# Shaping an antibody interface against a Streptomyces gas vesicle protein

The target is a gas vesicle protein from Streptomyces, or possibly one domain of it: MYLIHAHLRAPTGASLPYDAARRALALARPEERIEHVSAHPLALPHPVLGFYVLADSLDTAEGRVAQVCLRLLRDCHELAGWVLHRAEAPLVAPLGQGLLGPRETSSERSGLRRK

The starting binder is an antibody Fv with these heavy-chain and light-chain variable domains: VH: QVQLVQSGAEVKKPGASVKVSCKAFGYTFTSSYMHWVRQAPGQGLEWVGWIHPYSGYTNYAQKFQGRVTMTRDTSISTAYMELSRLRSDDTAVYYCARPDKDSDGLSIWGQGTMVTVSS VL: DIQMTQSPSSVSASVGDRVTIACRASESLIKIANWYQQRPGKAPQLLIYANDTLQSGVPSRFSGSGSGTDFTLTINSLQPEDFATYYCQQDTGNSVTFGGGTKLEIK

Co-folded model of the target and the binder:
């Protein structure tokens, strides 16, 4: 089970719709194995949707979350003009998750540390 | 059934503008982004930009910033792409394309509009 | 802007062969790619989206995979109708980038 945070940048003055997490979960396909979605509308610098994903690797989990988010932005009119900034594991990366470095990759890639 | 029908071929001189239309049938026009993709003869696919028909928001490829304008008329389910200050290397087939609800790629394409820029 | 580098630019193969086409994104921010087939004189057709999901109506001899910035399209048991140009594509939401294309020629 991976936790992936999708950071969503709003157009000026917009707020994350109250039901964005529910809509994201409803748009997920069974093969994507999205178990739960949480919303963090007051997260800084951008609102966050937290996805709980069953996947064989971190790259697969992040790719699935990015795709569901792009689908959400495509299909939800209230999110027109919103942008997926990034979809990544939180800064506290799980130790022993294969190729992820511990805190060094987390701190540099708080949007910028992944290469 | 979902279908995109584009306007006919255009011949233009350098410095002119062209406006290509794309009429949607068989779905809610405002339900998804409309993309424009071009292909010069013998060349690959090049994304021009998208418009969201509901909001009117646009994003353009950097190469076309300042020369392209995408608009729509929701009352007739039609998207438009206008390219100004045409030059010979704008000669291409221009496609409109969109995703459908069951896929995440560009699954629905118009037939293409040939735009020829010559003196 | 993400760049998609596609290789090879062309390949010749025989009916029944297995062909693999590679695509690399310049950044790992979006870890998914889509694949299109374009036959001469036709609009592109979506083959695969989200790395490995076949579009409805696409034969099972087509498959895809992706990891980080590296994506592949595989055609198992090549058929004569597979003569076409193939494009990878990535969508970041703000922009779309296609690979340069791979022309598949049947011997």
């Amino acid at each position: 089970m991976y936790l992936i945070h999708a950071h969503l940048r709003a157009p000026t003055g917009a707020s994350l719709p109250y039901d964005a997490a529910r809509r994201a979960l409803a748009l997920a396909r069974p093969e994507e194995r999205i178990e739960h979605v949480s919303a963090h509308p007051l997260a800084l610098p951008h609102p966050v949707l937290g996805f709980y994903v069953l996947a064989d690797s971190l790259d697969t989990a992040e790719g699935r979350v990015a795709q569901v988010c792009l689908r959400l932005l495509r299909d939800c009119h209230e999110l027109a003009g919103w942008v997926l900034h990034r979809a990544e594991a939180p800064l506290v990366a799980p130790l022993g998750q294969g190729l992820l470095g511990p805190r060094e990759t987390s701190s540099e890639r708080s949007g910028l540390r992944r290469k | 059934q979902v279908q995109l029908v584009q306007s006919g071929a255009e011949v233009k001189k350098p410095g002119a503008s062209v406006k290509v239309s794309c009429k949607a049938f068989g779905y809610t026009f405002t339900s998804s982004y409309m993309h424009w993709v071009r292909q010069a003869p013998g060349q690959g696919l090049e994304w021009v930009g998208w418009i969201h028909p509901y909001s009117g928001y646009t994003n353009y490829a950097q190469k076309f910033q300042g020369r392209v304008t995408m608009t729509r008329d929701t009352s007739i389910s039609t998207a438009y792409m206008e390219l100004s200050r045409l030059r010979s290397d704008d000669t291409a087939v221009y496609y409109c394309a969109r995703p459908d609800k069951d896929s995440d790629g560009l699954s629905i394409w118009g037939q293409g509009t040939m735009v020829t820029v010559s003196s | 802007d993400i760049q998609m580098t596609q290789s090879p630019s062309s390949v010749s193969a025989s009916v029944g062969d297995r062909v693999t086409i590679a695509c690399r994104a310049s950044e790992s921010l979006i870890k998914i790619a889509n694949w299109y087939q374009q036959r001469p004189g036709k609009a592109p057709q979506l083959l695969i989206y989200a790395n490995d999901t076949l579009q409805s109506g696409v034969p099972s001899r087509f498959s895809g995979s992706g990891s980080g910035t590296d994506f592949t399209l595989t055609i198992n048991s090549l058929q004569p109708e597979d003569f076409a140009t193939y494009y990878c594509q990535q969508d970041t939401g703000n922009s779309v980038t296609f690979g340069g294309g791979t022309k598949l020629e049947i011997k």

Numbering runs sequentially along each chain and follows no antibody scheme. The site on the target combines a helical stretch, from about D59 to R74, with a loop carrying H77, A80 and G81 and a strand from V83 to E88. In the starting design, the heavy chain covers the loop and surrounds target R74, and heavy-chain D104 forms salt bridges with target R29, R71 and R74. The light chain lies against the strand and the acidic end of the helix.

Every structure and every effect on binding reported here comes from computation, not experiment. Each mutant is made from the best design so far and compared with it.

## The target loop and neighbouring helix

With heavy-chain Y54G and S103A together, the modelled interface deteriorates, and the starting design stands. The tyrosine, in CDR-H2, rests against target H77, whereas glycine keeps no lasting contact. In CDR-H3, alanine preserves the serine's hydrogen bond to target R74, which is made through the backbone. The missing aromatic ring is therefore the likelier cause, although the two mutations are not tested separately.

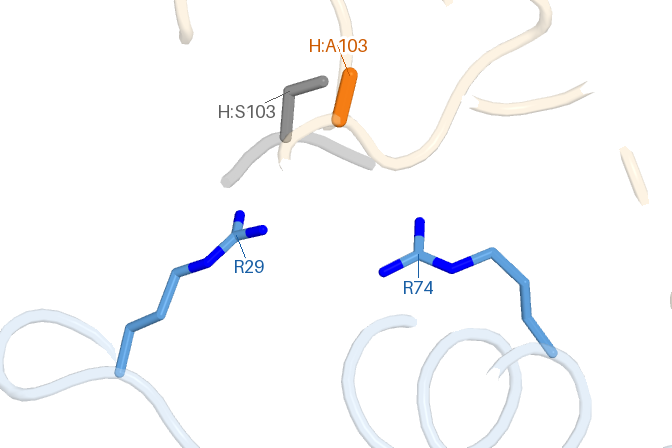
Heavy-chain S103A is shown with target R29 and R74, with the old side chain in gray, the new one in orange and the target residues in blue. Dashes in these pictures mark polar contacts in a single prediction; some don't hold up in repeat predictions, and the text doesn't count them.

Pairing heavy-chain Y57L with light-chain D91E improves the modelled interface, and both are carried forward. The CDR-H2 leucine sits against target A80, where the tyrosine lay on G81. In CDR-L3, aspartate only grazes target L70, but glutamate packs against it, plausibly thanks to its extra methylene. Heavy-chain Y33 also gains a hydrogen bond to the backbone of target G81, while light-chain G68 loses its backbone bond to target D59. Either mutation, or both, could supply the benefit.

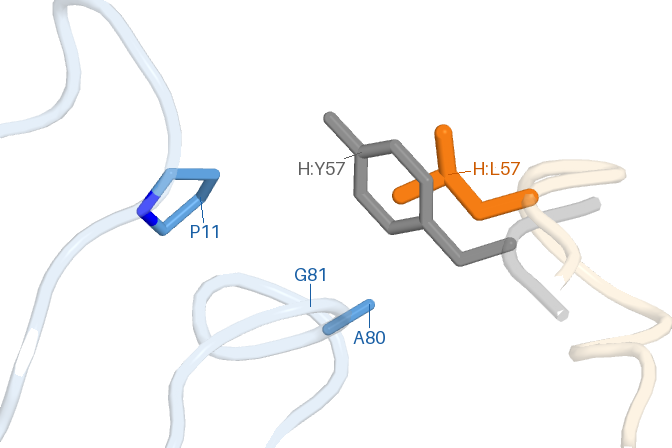
Heavy-chain Y57L is shown with target P11, A80 and G81.

Heavy-chain S31Q and H52Y come next; the modelled interface improves, and this mutant becomes the best design so far. The CDR-H1 mutation merely trades a glancing contact with target R74 for one with H77. In CDR-H2, tyrosine keeps the histidine's packing against target A80 and adds both packing and a hydrogen bond with H77. Its longer reach and hydroxyl offer a plausible explanation, though the pairing leaves the credit uncertain. Elsewhere, light-chain K31 gains a salt bridge with target D59, light-chain N94 bonds to the backbone of target W82, and heavy-chain Y33 loses its bond to target G81.

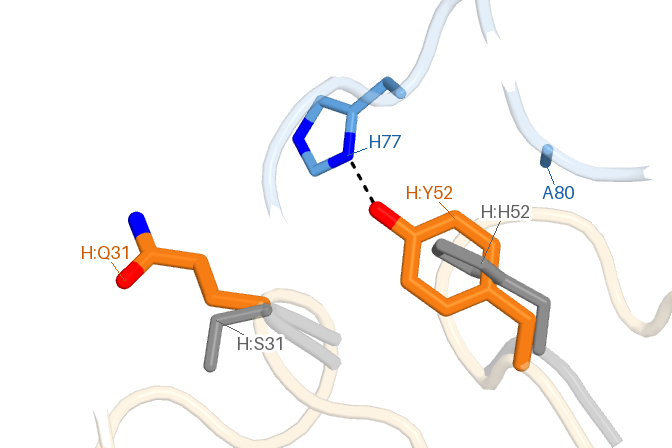
Heavy-chain H52Y and S31Q are shown with target H77 and A80.

## CDR-L2, the arginine cluster and the strand

Light-chain T53N makes the modelled interface deteriorate and is dropped. Neither residue at this CDR-L2 position holds a contact with the target. The only difference is an added hydrogen bond between heavy-chain D104 and target Q67, so the contacts do not explain the result.

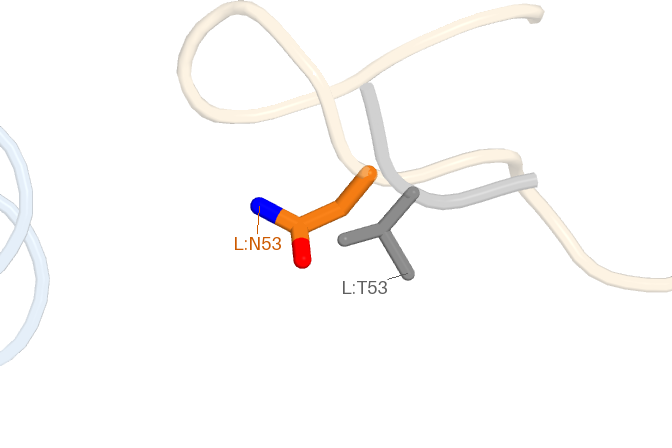
Light-chain T53N is shown, with no target residue near enough to be drawn.

Under heavy-chain P99D, the modelled interface deteriorates sharply, so the proline stays. This CDR-H3 residue packs against target R74, and with aspartate in its place the complex cannot be modelled reliably. An acid beside an arginine might seem attractive, but proline also restricts the backbone and may hold the loop in a useful shape.

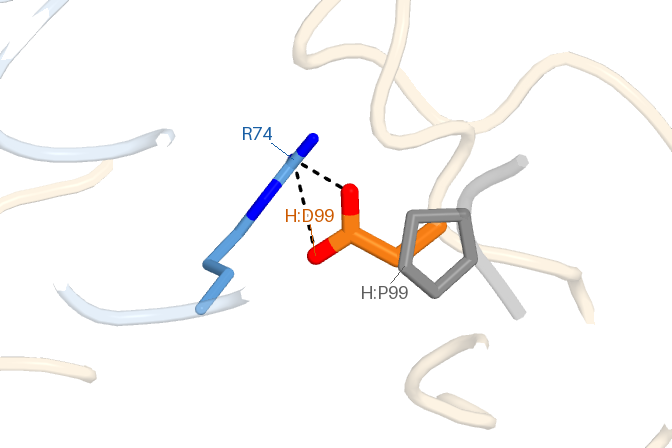
Heavy-chain P99D is shown with target R74.

Light-chain T92N improves the modelled interface and is retained. The CDR-L3 threonine has no persistent partner, whereas asparagine packs against target V83 and forms a backbone-to-backbone hydrogen bond with L84. Because that bond involves no side-chain atoms, asparagine probably helps by letting the loop settle along the strand. Light-chain N94 gains packing against target G81 but gives up its bond to W82, and the salt bridge from light-chain K31 to target D59 disappears.

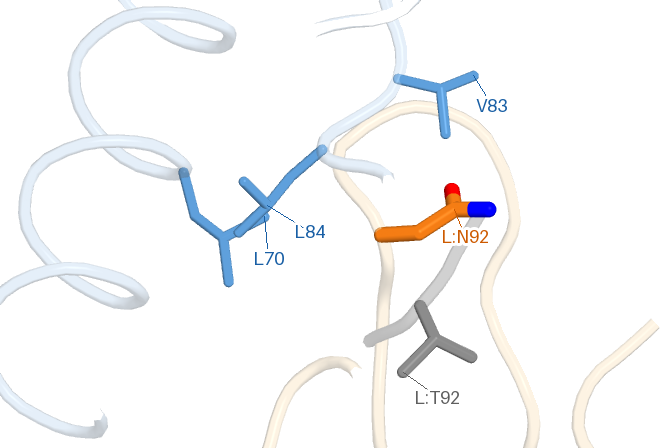
Light-chain T92N is shown with target L70, V83 and L84.

Heavy-chain S103D brings a large deterioration in the modelled interface and is discarded. Serine makes a backbone hydrogen bond to target R74, but the mutant has no dependable placement from which to read new contacts. A further acid next to heavy-chain D104, itself close to target E32, may concentrate too much negative charge despite the nearby arginines.

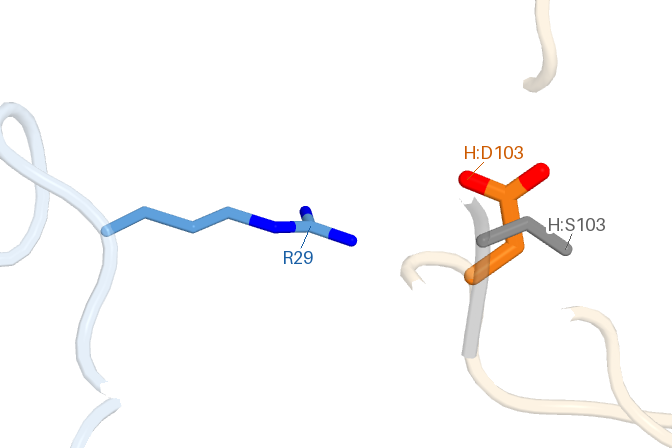
Heavy-chain S103D is shown with target R29.

When heavy-chain Y52K is combined with light-chain G93E, the modelled interface deteriorates severely, and neither is kept. Lysine exchanges the tyrosine's contacts with target H77 and A80 for a hydrogen bond to the backbone of L73. The CDR-L3 glycine only brushes target L70, L73 and W82, while glutamate forms a salt bridge with target R9, packs against V83 and bonds to H85. The binder shifts, however: heavy-chain P99 leaves target R74, and light-chain N92 loses both strand contacts. The new polar interactions apparently fail to make up for those displaced.

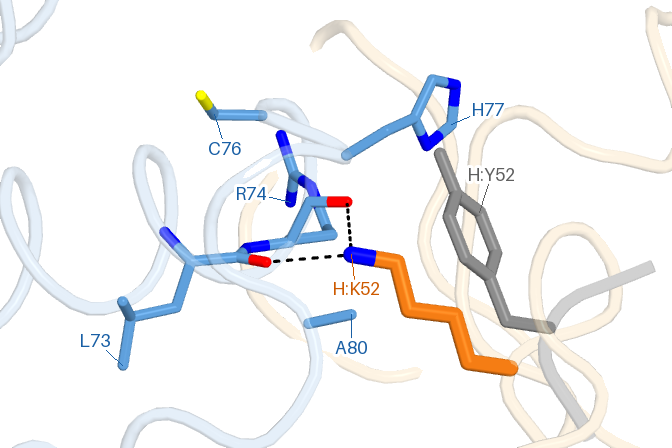
Heavy-chain Y52K is shown with target L73, R74, C76, H77 and A80.

## The middle of the helix and its flanks

The framework mutation light-chain Y49D leaves the modelled interface much worse and is set aside. Tyrosine lies just within reach of target R29, and aspartate only skims R29 and Q67 without forming a salt bridge. Heavy-chain D104 gains a hydrogen bond to target Q67, while light-chain N94 slips off target G81. These small changes hardly account for the loss; the ring may support the binder's neighbouring loops.

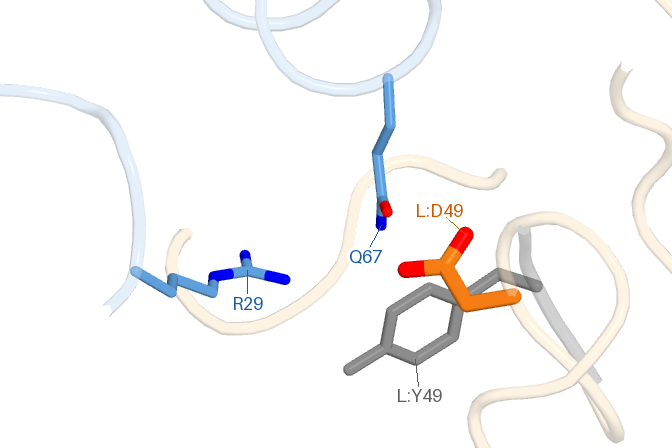
Light-chain Y49D is shown with target R29 and Q67.

With light-chain I30W and E91M, the modelled interface deteriorates greatly, and the pair is rejected. Both positions keep their current partners, target L84 and L70 respectively, but their surroundings change. Light-chain L29 loses target R86, light-chain I32 loses target A66, and light-chain S67 loses a hydrogen bond to target D59, against which light-chain K31 now packs. The bulky tryptophan may displace CDR-L1, although removing the glutamate's charge could also matter.

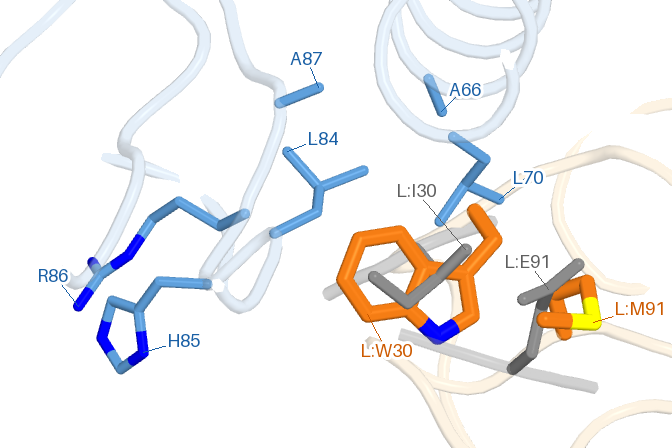
Light-chain I30W and E91M are shown with target A66, L70, L84, H85, R86 and A87.

Light-chain G93V and N94Q together cause a steep deterioration in the modelled interface, so neither is adopted. Valine packs against target L70 and L73, which glycine scarcely reaches. Glutamine keeps the contact with target V83 and bonds to the backbone of G81 and W82. Yet light-chain E91 loses target L70, and light-chain N92 loses its packing and backbone bond on the strand. The larger side chains seem to win their contacts at the expense of more valuable ones next door.

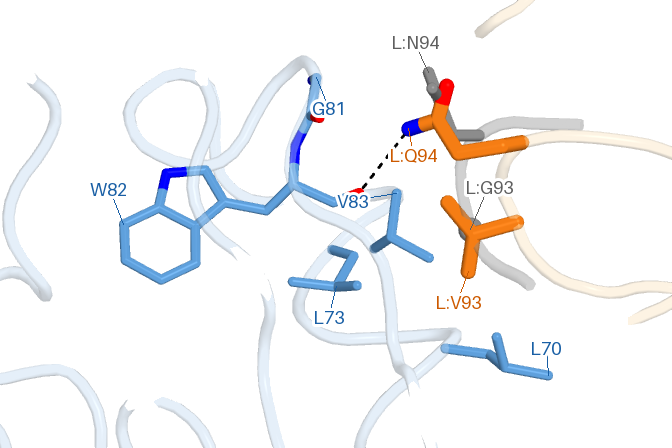
Light-chain G93V and N94Q are shown with target L70, L73, G81, W82 and V83.

In the mutant carrying heavy-chain Y52I and light-chain D52G, the modelled interface deteriorates heavily, leaving the best design so far unchanged. Isoleucine loses target H77 and retains only a faint contact with A80. Heavy-chain S103 also loses its bond to target R74, and light-chain N94 its packing against target G81. The result fits a preference for tyrosine beside the target loop. Light-chain position 52 has no stable contact before or after, but glycine there could loosen CDR-L2.

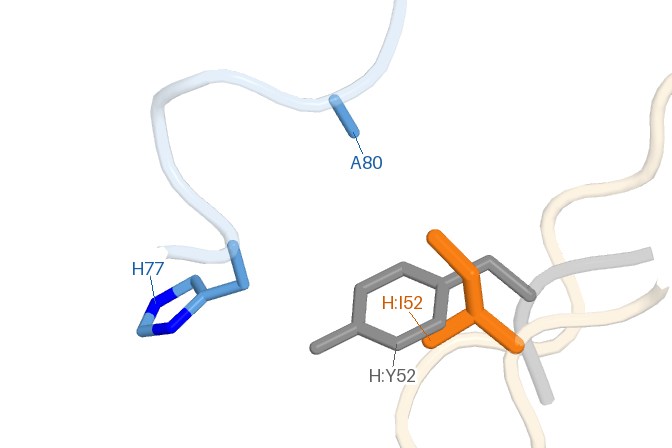
Heavy-chain Y52I is shown with target H77 and A80.

## CDR-L1 and its neighbours

Light-chain S28D leaves the modelled interface essentially unchanged and is not carried forward. Neither serine nor aspartate engages the target consistently, as would be expected of a peripheral position.

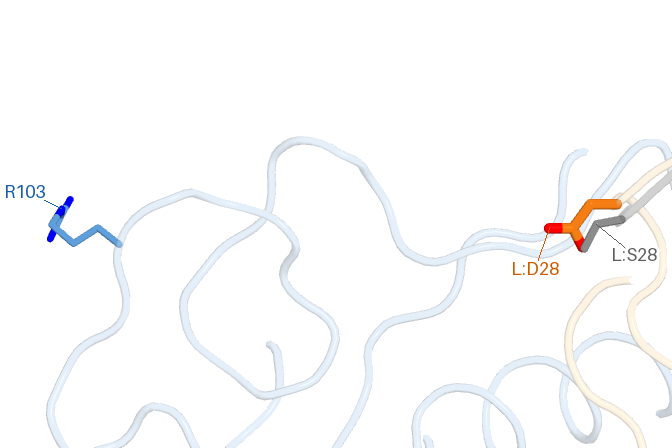
Light-chain S28D is shown with target R103.

Light-chain I32L with A50T makes the modelled interface deteriorate sharply, and both are dropped. Leucine covers target G63, A66 and Q67 just as isoleucine does, and threonine adds a hydrogen bond to the alanine's packing against target Q67. Only the contact between light-chain N94 and target G81 is lost, which leaves the size of the effect unexplained. The fit against the helix may depend on exact side-chain shape.

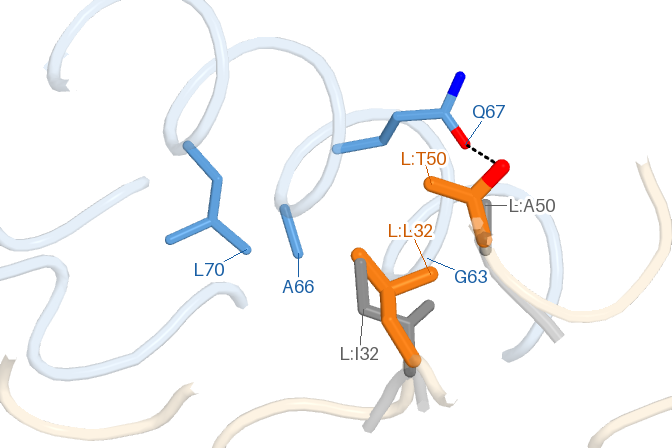
Light-chain I32L and A50T are shown with target G63, A66, Q67 and L70.

After light-chain L29W and K31W, the modelled interface is far poorer, and the original residues remain. Leucine packs against target R86 and shares a backbone hydrogen bond with A87, while lysine forms a salt bridge with target E62. The mutant yields no trustworthy arrangement of the complex. It removes the lysine's charge, and two indole rings may also be too large for this surface.

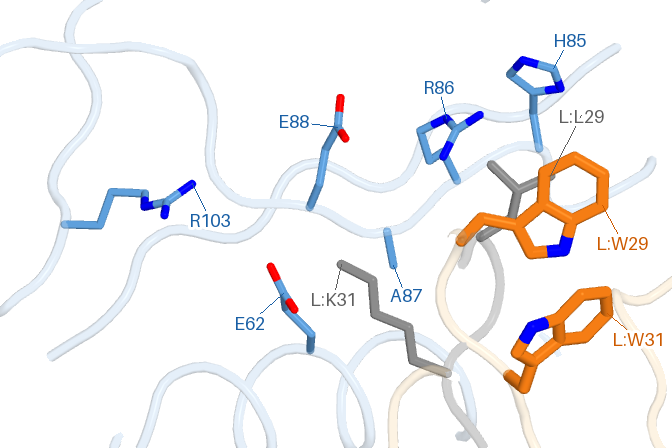
Light-chain K31W and L29W are shown with target E62, H85, R86, A87, E88 and R103.

## The interface as a whole

The best design overall carries heavy-chain S31Q, H52Y and Y57L with light-chain D91E and T92N. Its interface is predicted with confidence and is greatly improved over the starting model.

Its sequence is: VH: QVQLVQSGAEVKKPGASVKVSCKAFGYTFTQSYMHWVRQAPGQGLEWVGWIYPYSGLTNYAQKFQGRVTMTRDTSISTAYMELSRLRSDDTAVYYCARPDKDSDGLSIWGQGTMVTVSS VL: DIQMTQSPSSVSASVGDRVTIACRASESLIKIANWYQQRPGKAPQLLIYANDTLQSGVPSRFSGSGSGTDFTLTINSLQPEDFATYYCQQENGNSVTFGGGTKLEIK

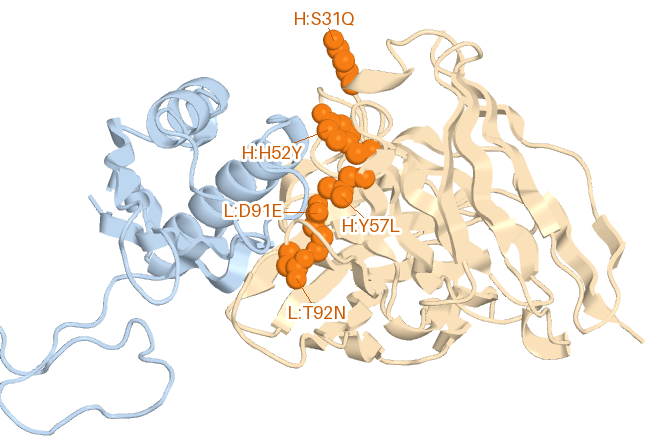
The final complex is shown with the target in pale blue, the binder in pale orange and the side chains that differ from the start as orange spheres.

In the heavy chain, the predictions favor a design with an acid at 104 facing target R29, R71 and R74, supported by heavy-chain Y33, P99 and the backbone of S103. The roles of positions 33 and 104 rest on contacts alone, as neither is mutated. Over target H77 and A80, the favored heavy-chain combination is tyrosine at 52 and 54 with leucine at 57.

In the light chain, the predictions favor backbone pairing with the target strand through L29 and N92, the latter being the only improvement traced to a single mutation. Light-chain E91 reaches target L70, and keeping light-chain G93 and N94 preserves the fit beside the strand. Light-chain I30, I32 and A50 supply aliphatic packing, and light-chain K31 supplies a positive charge opposite target E62.

The predictions disfavor new acids at heavy-chain 99 and 103 or light-chain 49, even with target arginines close by. On the less direct evidence of paired mutations, they also disfavor tryptophans in CDR-L1 and larger residues at light-chain 93, where added contacts come with the loss of a backbone bond to the target strand.